Student: What stands out at this site is a positively charged arginine on a strand, with a phenylalanine and a glutamate on strands nearby and a lysine on a loop. The target is a carboxypeptidase-like regulatory domain-containing protein from Algoriphagus, and the binder is a nanobody. Both chains are numbered sequentially.
Target: MDKPTATPIVRGQIINKDASPIIGATVIVEGTTTGTVSDANGFFELDLSLFTKKGVTLMLHYIGKETKSVDLKIIDLPKSLGQIKLKDALLK
Starting nanobody: QVQLVESGGGLVQVGGSLRLSCVVSGSISSINAMGWYRQAPGKRREMVADIFSPDSAYYAGSVKGRFTISRDNAKKTSYLQMNNVKPEDTGVYYCRLEGDSDYWGQGTQVTVSS

The predicted pose of the binder on its target:
């Protein structure tokens, strides 16, 4: 290639319905132990350079919230997912 | 057709300031983020700043406190205010738009001279 590629990092901000940040939400690559946590402002970034598959699924977890999954293609990285709203978990 | 056009690059002295602009033309259905990346010769293109909303901006550690990203939705324009520039800030700066589809600008050269 004529130019170096960008590091395959995914970024986002995890927020509540009211747009306030969710601090300490976990972001994990499904089926692995690779992951990170959202910071004081709800931001996360995760370096996916070690993954050889064409795609991965991120699982976003926080107590009291519905778990959210996000499918990614490695070829689309680097990518910002924008603000990701977690919904409150419903009881049956 | 969506196009991103950067402007404002050039030569700047160490410790000086520059303001980069990125104008978006065309129809856009949704925006997750607008950002600025940079690439020095022989290095990977790296994130400099992302703006997720008017109040939510994320910065690379190497520029935090010196650079400010902002956005004017009415003008469909993203700005990167570069203050107290250092030699390591030299590179080609690319505007990026991320949403339903992802777009790059063509880049604008910033050269920091002593």
């Amino acid at each position: 290639m004529d130019k170096p590629t960008a590091t395959p990092i995914v970024r986002g901000q995890i927020i509540n319905k009211d747009a306030s940040p969710i601090i300490g939400a976990t972001v994990i690559v499904e089926g692995t132990t690779t992951g990170t946590v959202s910071d004081a402002n709800g931001f996360f970034e995760l370096d996916l350079s070690l993954f050889t598959k064409k795609g991965v699924t991120l699982m976003l977890h926080y107590i009291g919230k519905e778990t959210k999954s996000v499918d990614l293609k490695i070829i689309d990285l680097p990518k910002s997912l924008g603000q990701i709203k977690l919904k409150d978990a419903l009881l049956k | 057709q969506v196009q991103l056009v950067e402007s404002g690059g050039g030569l700047v002295q160490v410790g000086g300031s520059l303001r980069l602009s990125c104008v978006v033309s065309g129809s856009i259905s949704s925006i997750n983020a607008m950002g600025w990346y940079r690439q020095a010769p022989g290095k990977r293109r790296e994130m400099v700043a992302d703006i997720f909303s008017p109040d939510s901006a994320y910065y690379a550690g190497s520029v935090k406190g010196r650079f400010t990203i902002s956005r004017d939705n009415a003008k469909k324009t993203s700005y990167l205010q570069m203050n107290n520039v250092k030699p390591e800030d030299t590179g080609v700066y690319y505007c990026r738009l991320e949403g339903d589809s992802d777009y790059w600008g063509q880049g604008t050269q910033v050269t920091v001279s002593s």
The arginine is the target's Arg11. What meets it, and how far can I trust the answer?

Tutor: In the starting model, the binder's Tyr37 hydrogen-bonds to it, while Met47 and Tyr58 pack against it. Tyr58, in CDR2, also reaches the target's Phe43 and Glu45. As for trust, the structures and the verdicts on each swap are all computed; no binding has been measured. The starting nanobody is our first reference, and a variant replaces it only if it is predicted to do better.

Student: Start with CDR1, then. Asn32 packs on the target's Leu81. What does tyrosine in place of Asn32 do?

Tutor: It is predicted to destabilize the complex strongly, so the reference stays. The model finds no dependable placement for this variant, so there are no new contacts to compare. Tyrosine is much larger than asparagine and may be hard to fit here, but that is only an inference.

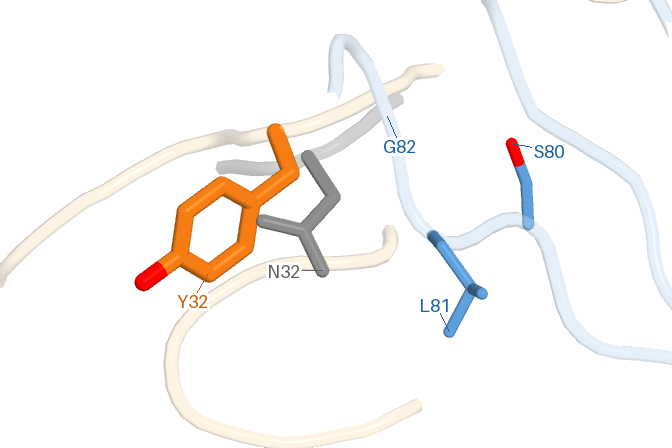
Tyrosine in place of Asn32, laid onto the earlier design's pose, near the target's Ser80, Leu81 and Gly82; the old side chain is gray, the new one orange and the target blue. Each close-up shows one of several predicted models, with close polar atoms joined by dashes; the text follows the consensus of the predictions, so the two can differ.

Student: Next, a double swap: arginine in place of Tyr58, and tyrosine in place of Asp102. Tyr58 packs on the target's Arg11, Phe43 and Glu45 and hydrogen-bonds to Glu45. Asp102, in CDR3, forms a salt bridge with the target's Lys79.

Tutor: Predicted affinity falls steeply, and the reference is unchanged. Again the model settles on no reliable pose. Arginine would bring a positive charge close to the target's Arg11, which probably doesn't help, but the two swaps can't be judged separately.

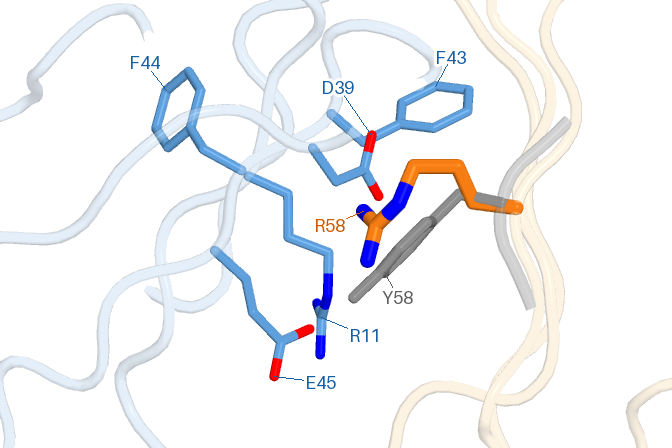
Arginine in place of Tyr58, laid onto the earlier design's pose, with the target's Arg11, Asp39, Phe43, Phe44 and Glu45.

Student: Phe52, in CDR2, covers the target's Gly12, Gln13, Phe43 and Gly82. What about methionine in place of Phe52?

Tutor: The predicted effect is negative, clearly though not drastically, so Phe52 stays. Met52 still packs on Gly12, Phe43 and Gly82 but loses Gln13. Elsewhere, Asn32, Tyr37 and Arg45 lose their packing on Leu81, Pro78 and Ala6, while Asp50 gains a salt bridge with the target's Arg11. The lost packing probably outweighs that gain.

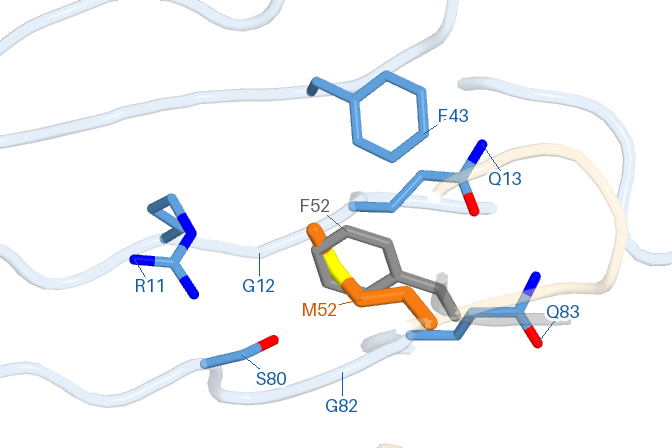
Methionine in place of Phe52, with the target's Arg11, Gly12, Gln13, Phe43, Ser80, Gly82 and Gln83.

Student: Its neighbor Ser53 only grazes the target's Gln83. Does histidine in place of Ser53 find more to hold?

Tutor: It is expected to hurt badly, and the reference holds. No trustworthy pose emerges, so the contacts can't say why. Histidine's greater bulk may be a poor fit.

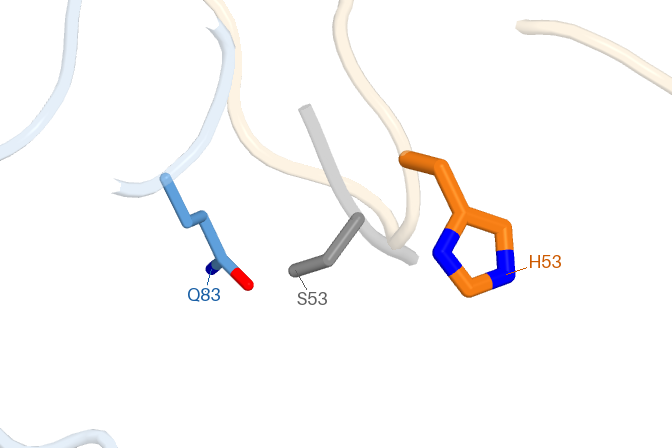
Histidine in place of Ser53, near the target's Gln83.

Student: Ala57, also in CDR2, has only a slight contact with the target's Phe43. Try glycine in place of Ala57.

Tutor: Predicted affinity falls, by a moderate margin, and Ala57 is kept. Gly57 touches Phe43 as lightly as alanine does. The losses lie elsewhere: Arg45 leaves the target's Ala6, Tyr58 no longer packs on Glu45, and Asp102 loses its salt bridge with Lys79. Why so small a swap should disturb them isn't clear from the contacts.

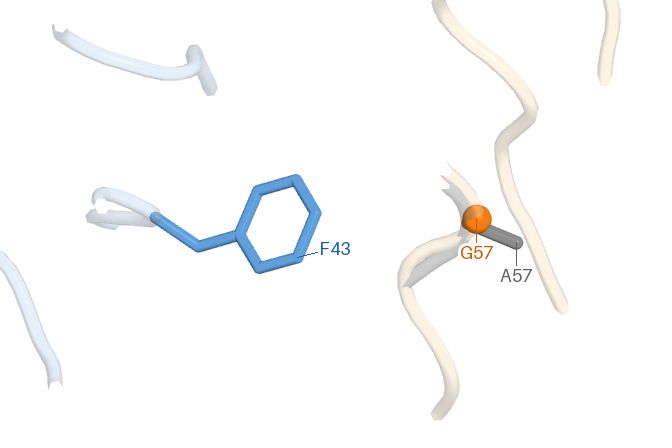
Glycine in place of Ala57, beside the target's Phe43.

Student: Now two swaps in CDR2: glycine in place of Ser56, which hydrogen-bonds to the target's Gln13, and phenylalanine in place of Tyr58, which removes only that side chain's hydroxyl.

Tutor: The pair is predicted to destabilize the complex severely, so neither is carried forward. Together they strip away the polar groups that can bond to Gln13 and Glu45, a plausible reason for the drop. With no dependable pose, though, the blame can't be divided.

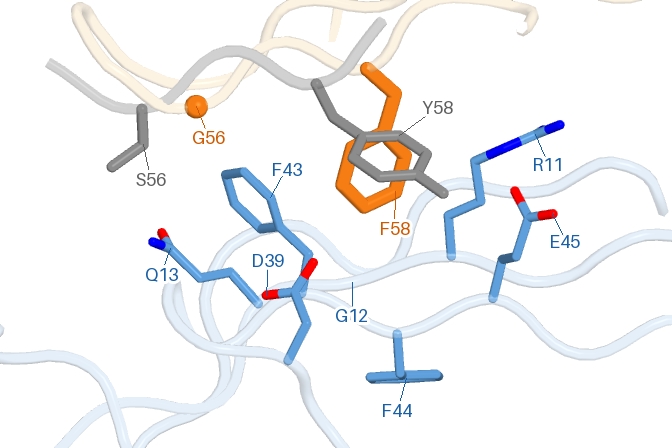
Phenylalanine in place of Tyr58 and glycine in place of Ser56, with the target's Arg11, Gly12, Gln13, Asp39, Phe43, Phe44 and Glu45.

Student: Back to CDR3 and Asp102, with its salt bridge to the target's Lys79. What does serine in place of Asp102 do?

Tutor: It is expected to help, and the variant becomes the new reference. That is surprising, because Ser102 gives up the salt bridge and only brushes Lys79. The contacts don't explain the gain; they suggest only that this charge pair isn't essential.

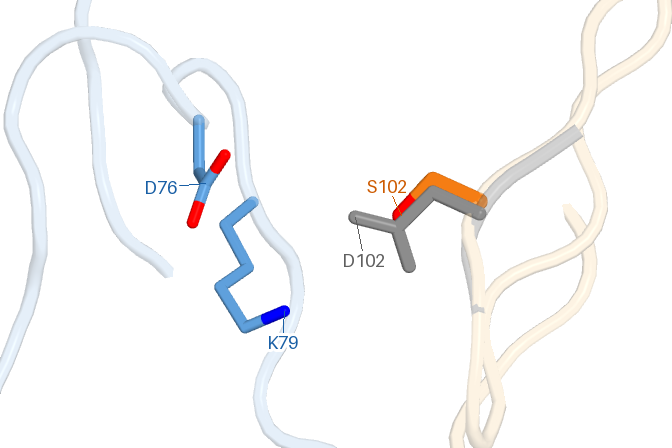
Serine in place of Asp102, with the target's Asp76 and Lys79.

Student: With Ser102 in place, try tyrosine in place of Asn32 again. Asn32 still packs on the target's Leu81.

Tutor: The predicted effect is strongly negative, and Asn32 remains. This time there is a pose to inspect: Tyr32 merely skims Leu81 and Gly82. The larger ring isn't turned into useful packing, which probably contributes to the loss.

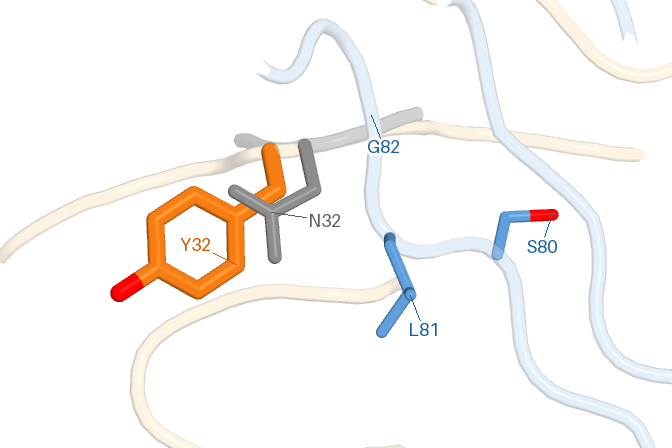
Tyrosine in place of Asn32 on the Ser102 background, with the target's Ser80, Leu81 and Gly82.

Student: What about glutamate in place of Tyr58, the residue that spans the target's Arg11, Phe43 and Glu45?

Tutor: Predicted affinity drops a long way, so Tyr58 stays. Glu58 keeps some packing on Phe43 but loses the contacts with Arg11 and the hydrogen bond to Glu45. It also puts one negative charge near another at Glu45, and that repulsion is a likely part of the cost.

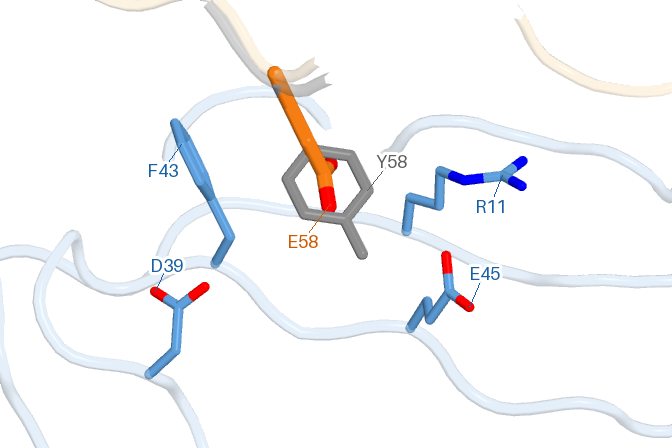
Glutamate in place of Tyr58, with the target's Arg11, Asp39, Phe43 and Glu45.

Student: Ala57 has been tried smaller. What if it goes larger, with tyrosine in place of Ala57?

Tutor: This is predicted to destabilize the complex greatly, and alanine is retained. Tyr57 still makes only slight contact with the target's Phe43, so its added size brings no new packing there. Ser56 gains a hydrogen bond to Gln83, but Asn32 loses its packing on Leu81. Those changes alone hardly account for so large a fall.

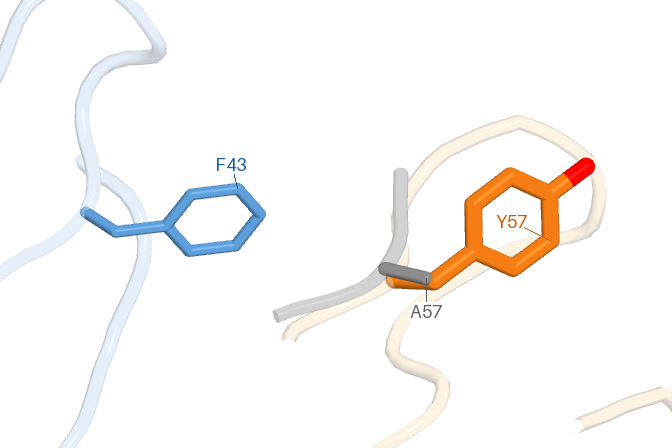
Tyrosine in place of Ala57, beside the target's Phe43.

Student: Glu98, in CDR3, packs on the target's Lys79 and Ser80 and hydrogen-bonds to the backbone of Ser80. Consider aspartate in place of Glu98: same charge, shorter side chain.

Tutor: Predicted affinity rises, and this variant is the new reference, now carrying Ser102 and Asp98. Asp98 keeps every one of those contacts. In addition, Arg44 now hydrogen-bonds to the backbone of the target's Ala6, and Arg96 to that of Asp76. The shorter acid may simply fit better while keeping its charge near Lys79.

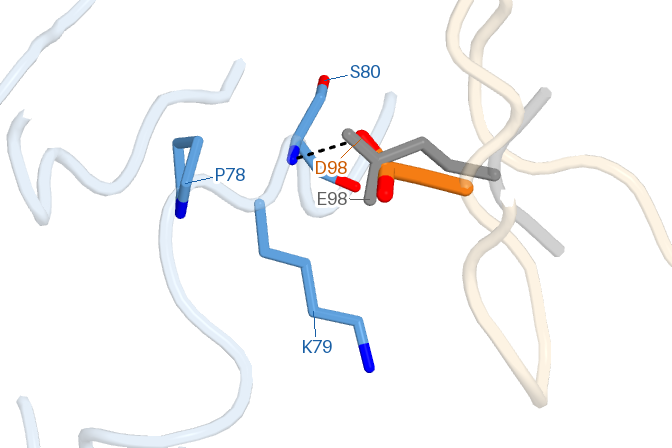
Aspartate in place of Glu98, with the target's Pro78, Lys79 and Ser80.

Student: Asp100 sits nearby in CDR3 and hardly meets the target's Lys79. Does tryptophan in place of Asp100 matter?

Tutor: The predicted effect is neutral, so the reference keeps Asp100. Trp100 is far bigger yet has no more than a passing contact with Lys79. Asp50 gains a hydrogen bond to the target's Ser80, with no visible benefit overall. This position seems to lie at the margin of the interface.

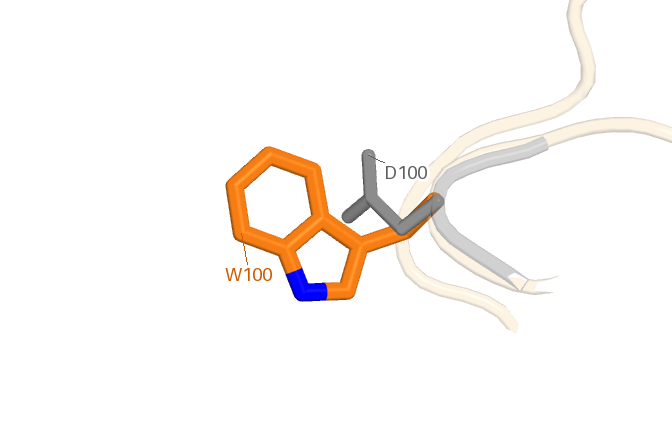
Tryptophan in place of Asp100, with no target residue close enough to be drawn.

Student: Another pair: glycine in place of Ser56, and glutamate in place of Asp98. In the current reference, Ser56 hydrogen-bonds to the target's Gln13 and Gln83 and packs on Phe43.

Tutor: Together they are expected to hurt a great deal, and both are dropped. Glu98 makes the same contacts as Asp98. Gly56, with no side chain, loses both hydrogen bonds and barely meets Phe43, and Asn32 also comes away from Leu81. The lost polar contacts are a reasonable suspect, but the pair doesn't isolate them.

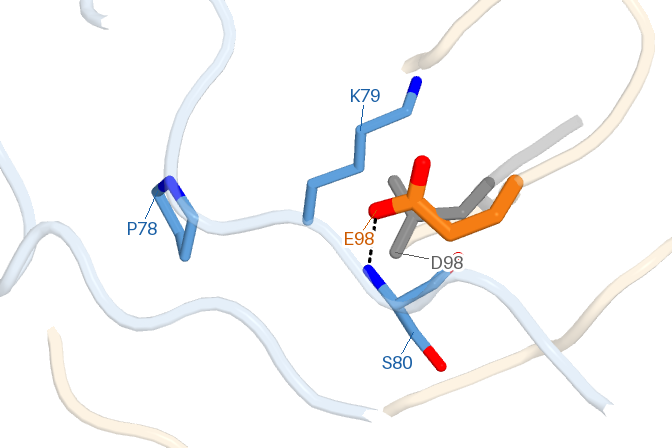
Glutamate in place of Asp98, with the target's Pro78, Lys79 and Ser80.

Student: Asparagine in place of Phe52, with threonine in place of Ser53? Phe52 now packs on the target's Gly12, Phe43 and Gly82.

Tutor: The predicted effect is negative, to a moderate degree, so both originals stay. Asn52 packs on Gly82 and Gln83 but leaves Gly12 and Phe43. Thr53 touches Gln83 as lightly as serine did, and Asp50 gains a hydrogen bond to Ser80. A polar side chain is probably a poor partner for Phe43, though the swaps came together.

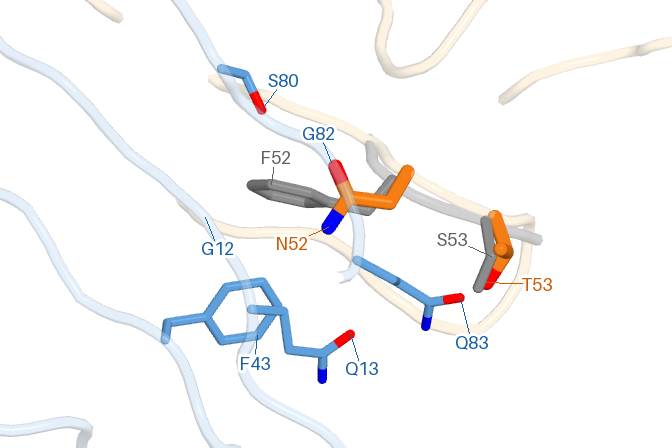
Asparagine in place of Phe52 and threonine in place of Ser53, with the target's Gly12, Gln13, Phe43, Ser80, Gly82 and Gln83.

Student: Try glutamine in place of Asn32, which keeps the same polar group on a longer side chain.

Tutor: Predicted affinity barely moves, and Asn32 stays in the reference. Gln32 still packs on the target's Leu81, which fits the even result. The backbone of Gly99 also gains a hydrogen bond to Lys79, without a clear payoff.

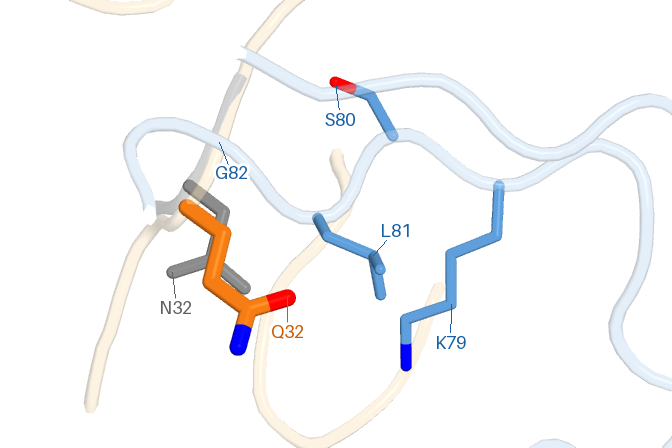
Glutamine in place of Asn32, with the target's Lys79, Ser80, Leu81 and Gly82.

Student: Now methionine in place of Phe52 again, this time with alanine in place of Asp100.

Tutor: The pair is predicted to stabilize the complex, and both swaps enter the new reference. Met52 now packs on the target's Arg11, Gly12, Gln13, Phe43 and Gly82, a wider spread than Phe52 had. Asp50 gains a hydrogen bond to Ser80, while Ala100 still only grazes Lys79. Flexible, nonpolar methionine may suit this surface, but the same swap alone looked harmful on the starting design, so neither change can claim the credit.

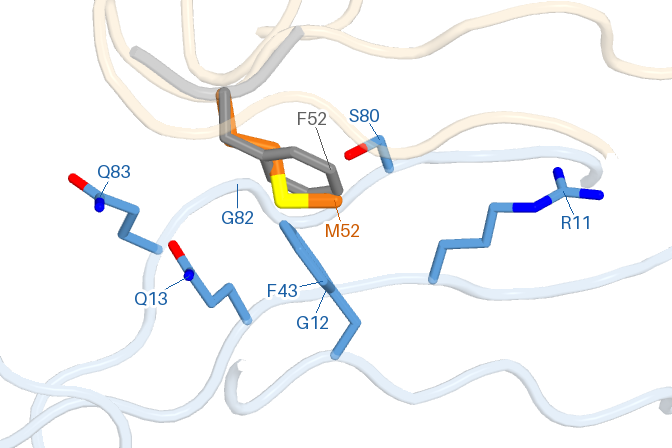
Methionine in place of Phe52, with the target's Arg11, Gly12, Gln13, Phe43, Ser80, Gly82 and Gln83.

Student: What about tryptophan in place of Tyr58, exchanging one aromatic for a larger one?

Tutor: No real change is predicted, so Tyr58 remains. Trp58 packs on the target's Phe43 but loses Arg11 and Glu45. Tyr37 and Met52 also lose contacts with Arg11, and Ser56 loses its bond to Gln83. The backbone of Gly99 gains one to Lys79. Keeping an aromatic ring against Phe43 may help offset the losses.

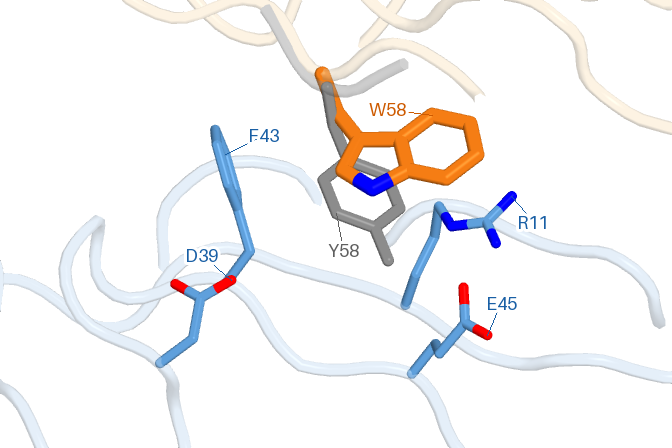
Tryptophan in place of Tyr58, with the target's Arg11, Asp39, Phe43 and Glu45.

Student: And tyrosine in place of Asn32 on this latest reference?

Tutor: Here the swap is predicted to be neutral, and Asn32 is kept. Tyr32 now packs on the target's Lys79 and Leu81, and the backbone of Gly99 hydrogen-bonds to Lys79. Real packing, where earlier there was little or none, probably explains why tyrosine is tolerated on this background.

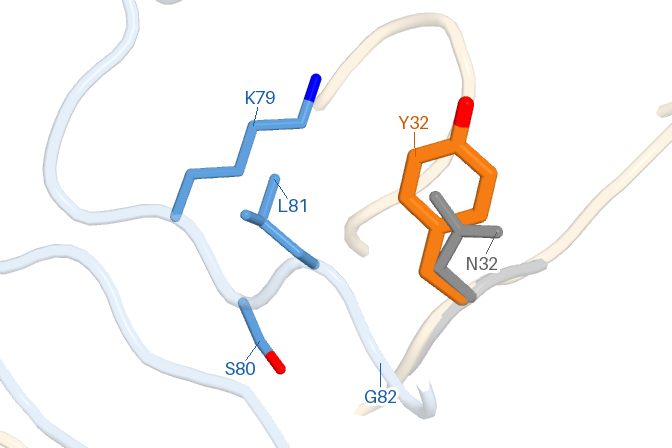
Tyrosine in place of Asn32 on the latest background, with the target's Lys79, Ser80, Leu81 and Gly82.

Student: So which design comes out on top?

Tutor: The one carrying Met52, Asp98, Ala100 and Ser102. It is predicted to be far better than the starting nanobody, and the model places its interface with confidence.
Final nanobody: QVQLVESGGGLVQVGGSLRLSCVVSGSISSINAMGWYRQAPGKRREMVADIMSPDSAYYAGSVKGRFTISRDNAKKTSYLQMNNVKPEDTGVYYCRLDGASSYWGQGTQVTVSS

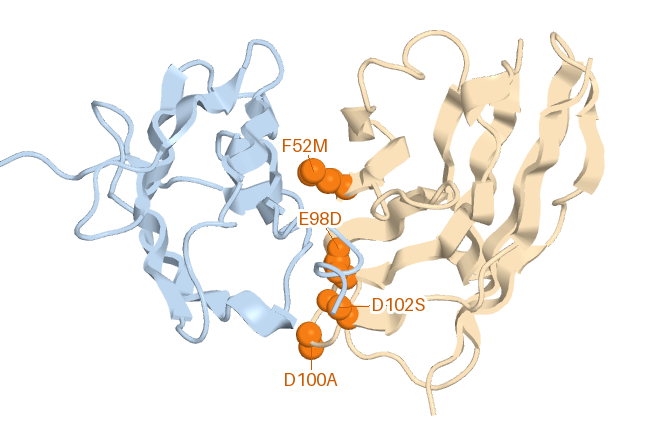
The whole final complex, with the target pale blue, the binder pale orange and the side chains that differ from the start shown as orange spheres.

Student: What does this target want from a binder?

Tutor: The predictions favor an aromatic residue at binder position 58, against the target's Phe43. Tyrosine also reaches Arg11 and Glu45; tryptophan is tolerated, and glutamate is strongly disfavored. Arginine and phenylalanine fared badly too, but only alongside other swaps.

Position 52 needs a broad nonpolar side chain over Gly12, Phe43 and Gly82. Phenylalanine and methionine can both serve, depending on the background, while asparagine looks poor, with the caveat that Ser53 changed too.

At 98, a short acid facing Lys79 and Ser80 is favored. At 102, serine is preferred to aspartate despite the lost salt bridge. Position 100 seems permissive: tryptophan is neutral, and alanine's own effect is unknown.

Position 32 should pack on Leu81. Asparagine and glutamine do so, whereas tyrosine depends on its surroundings. Keep Ala57, since both a smaller and a larger residue are predicted to hurt, and avoid histidine at 53. Ser56 is worth keeping for its hydrogen bonds to Gln13 and Gln83, though glycine there was only ever tried with a second swap.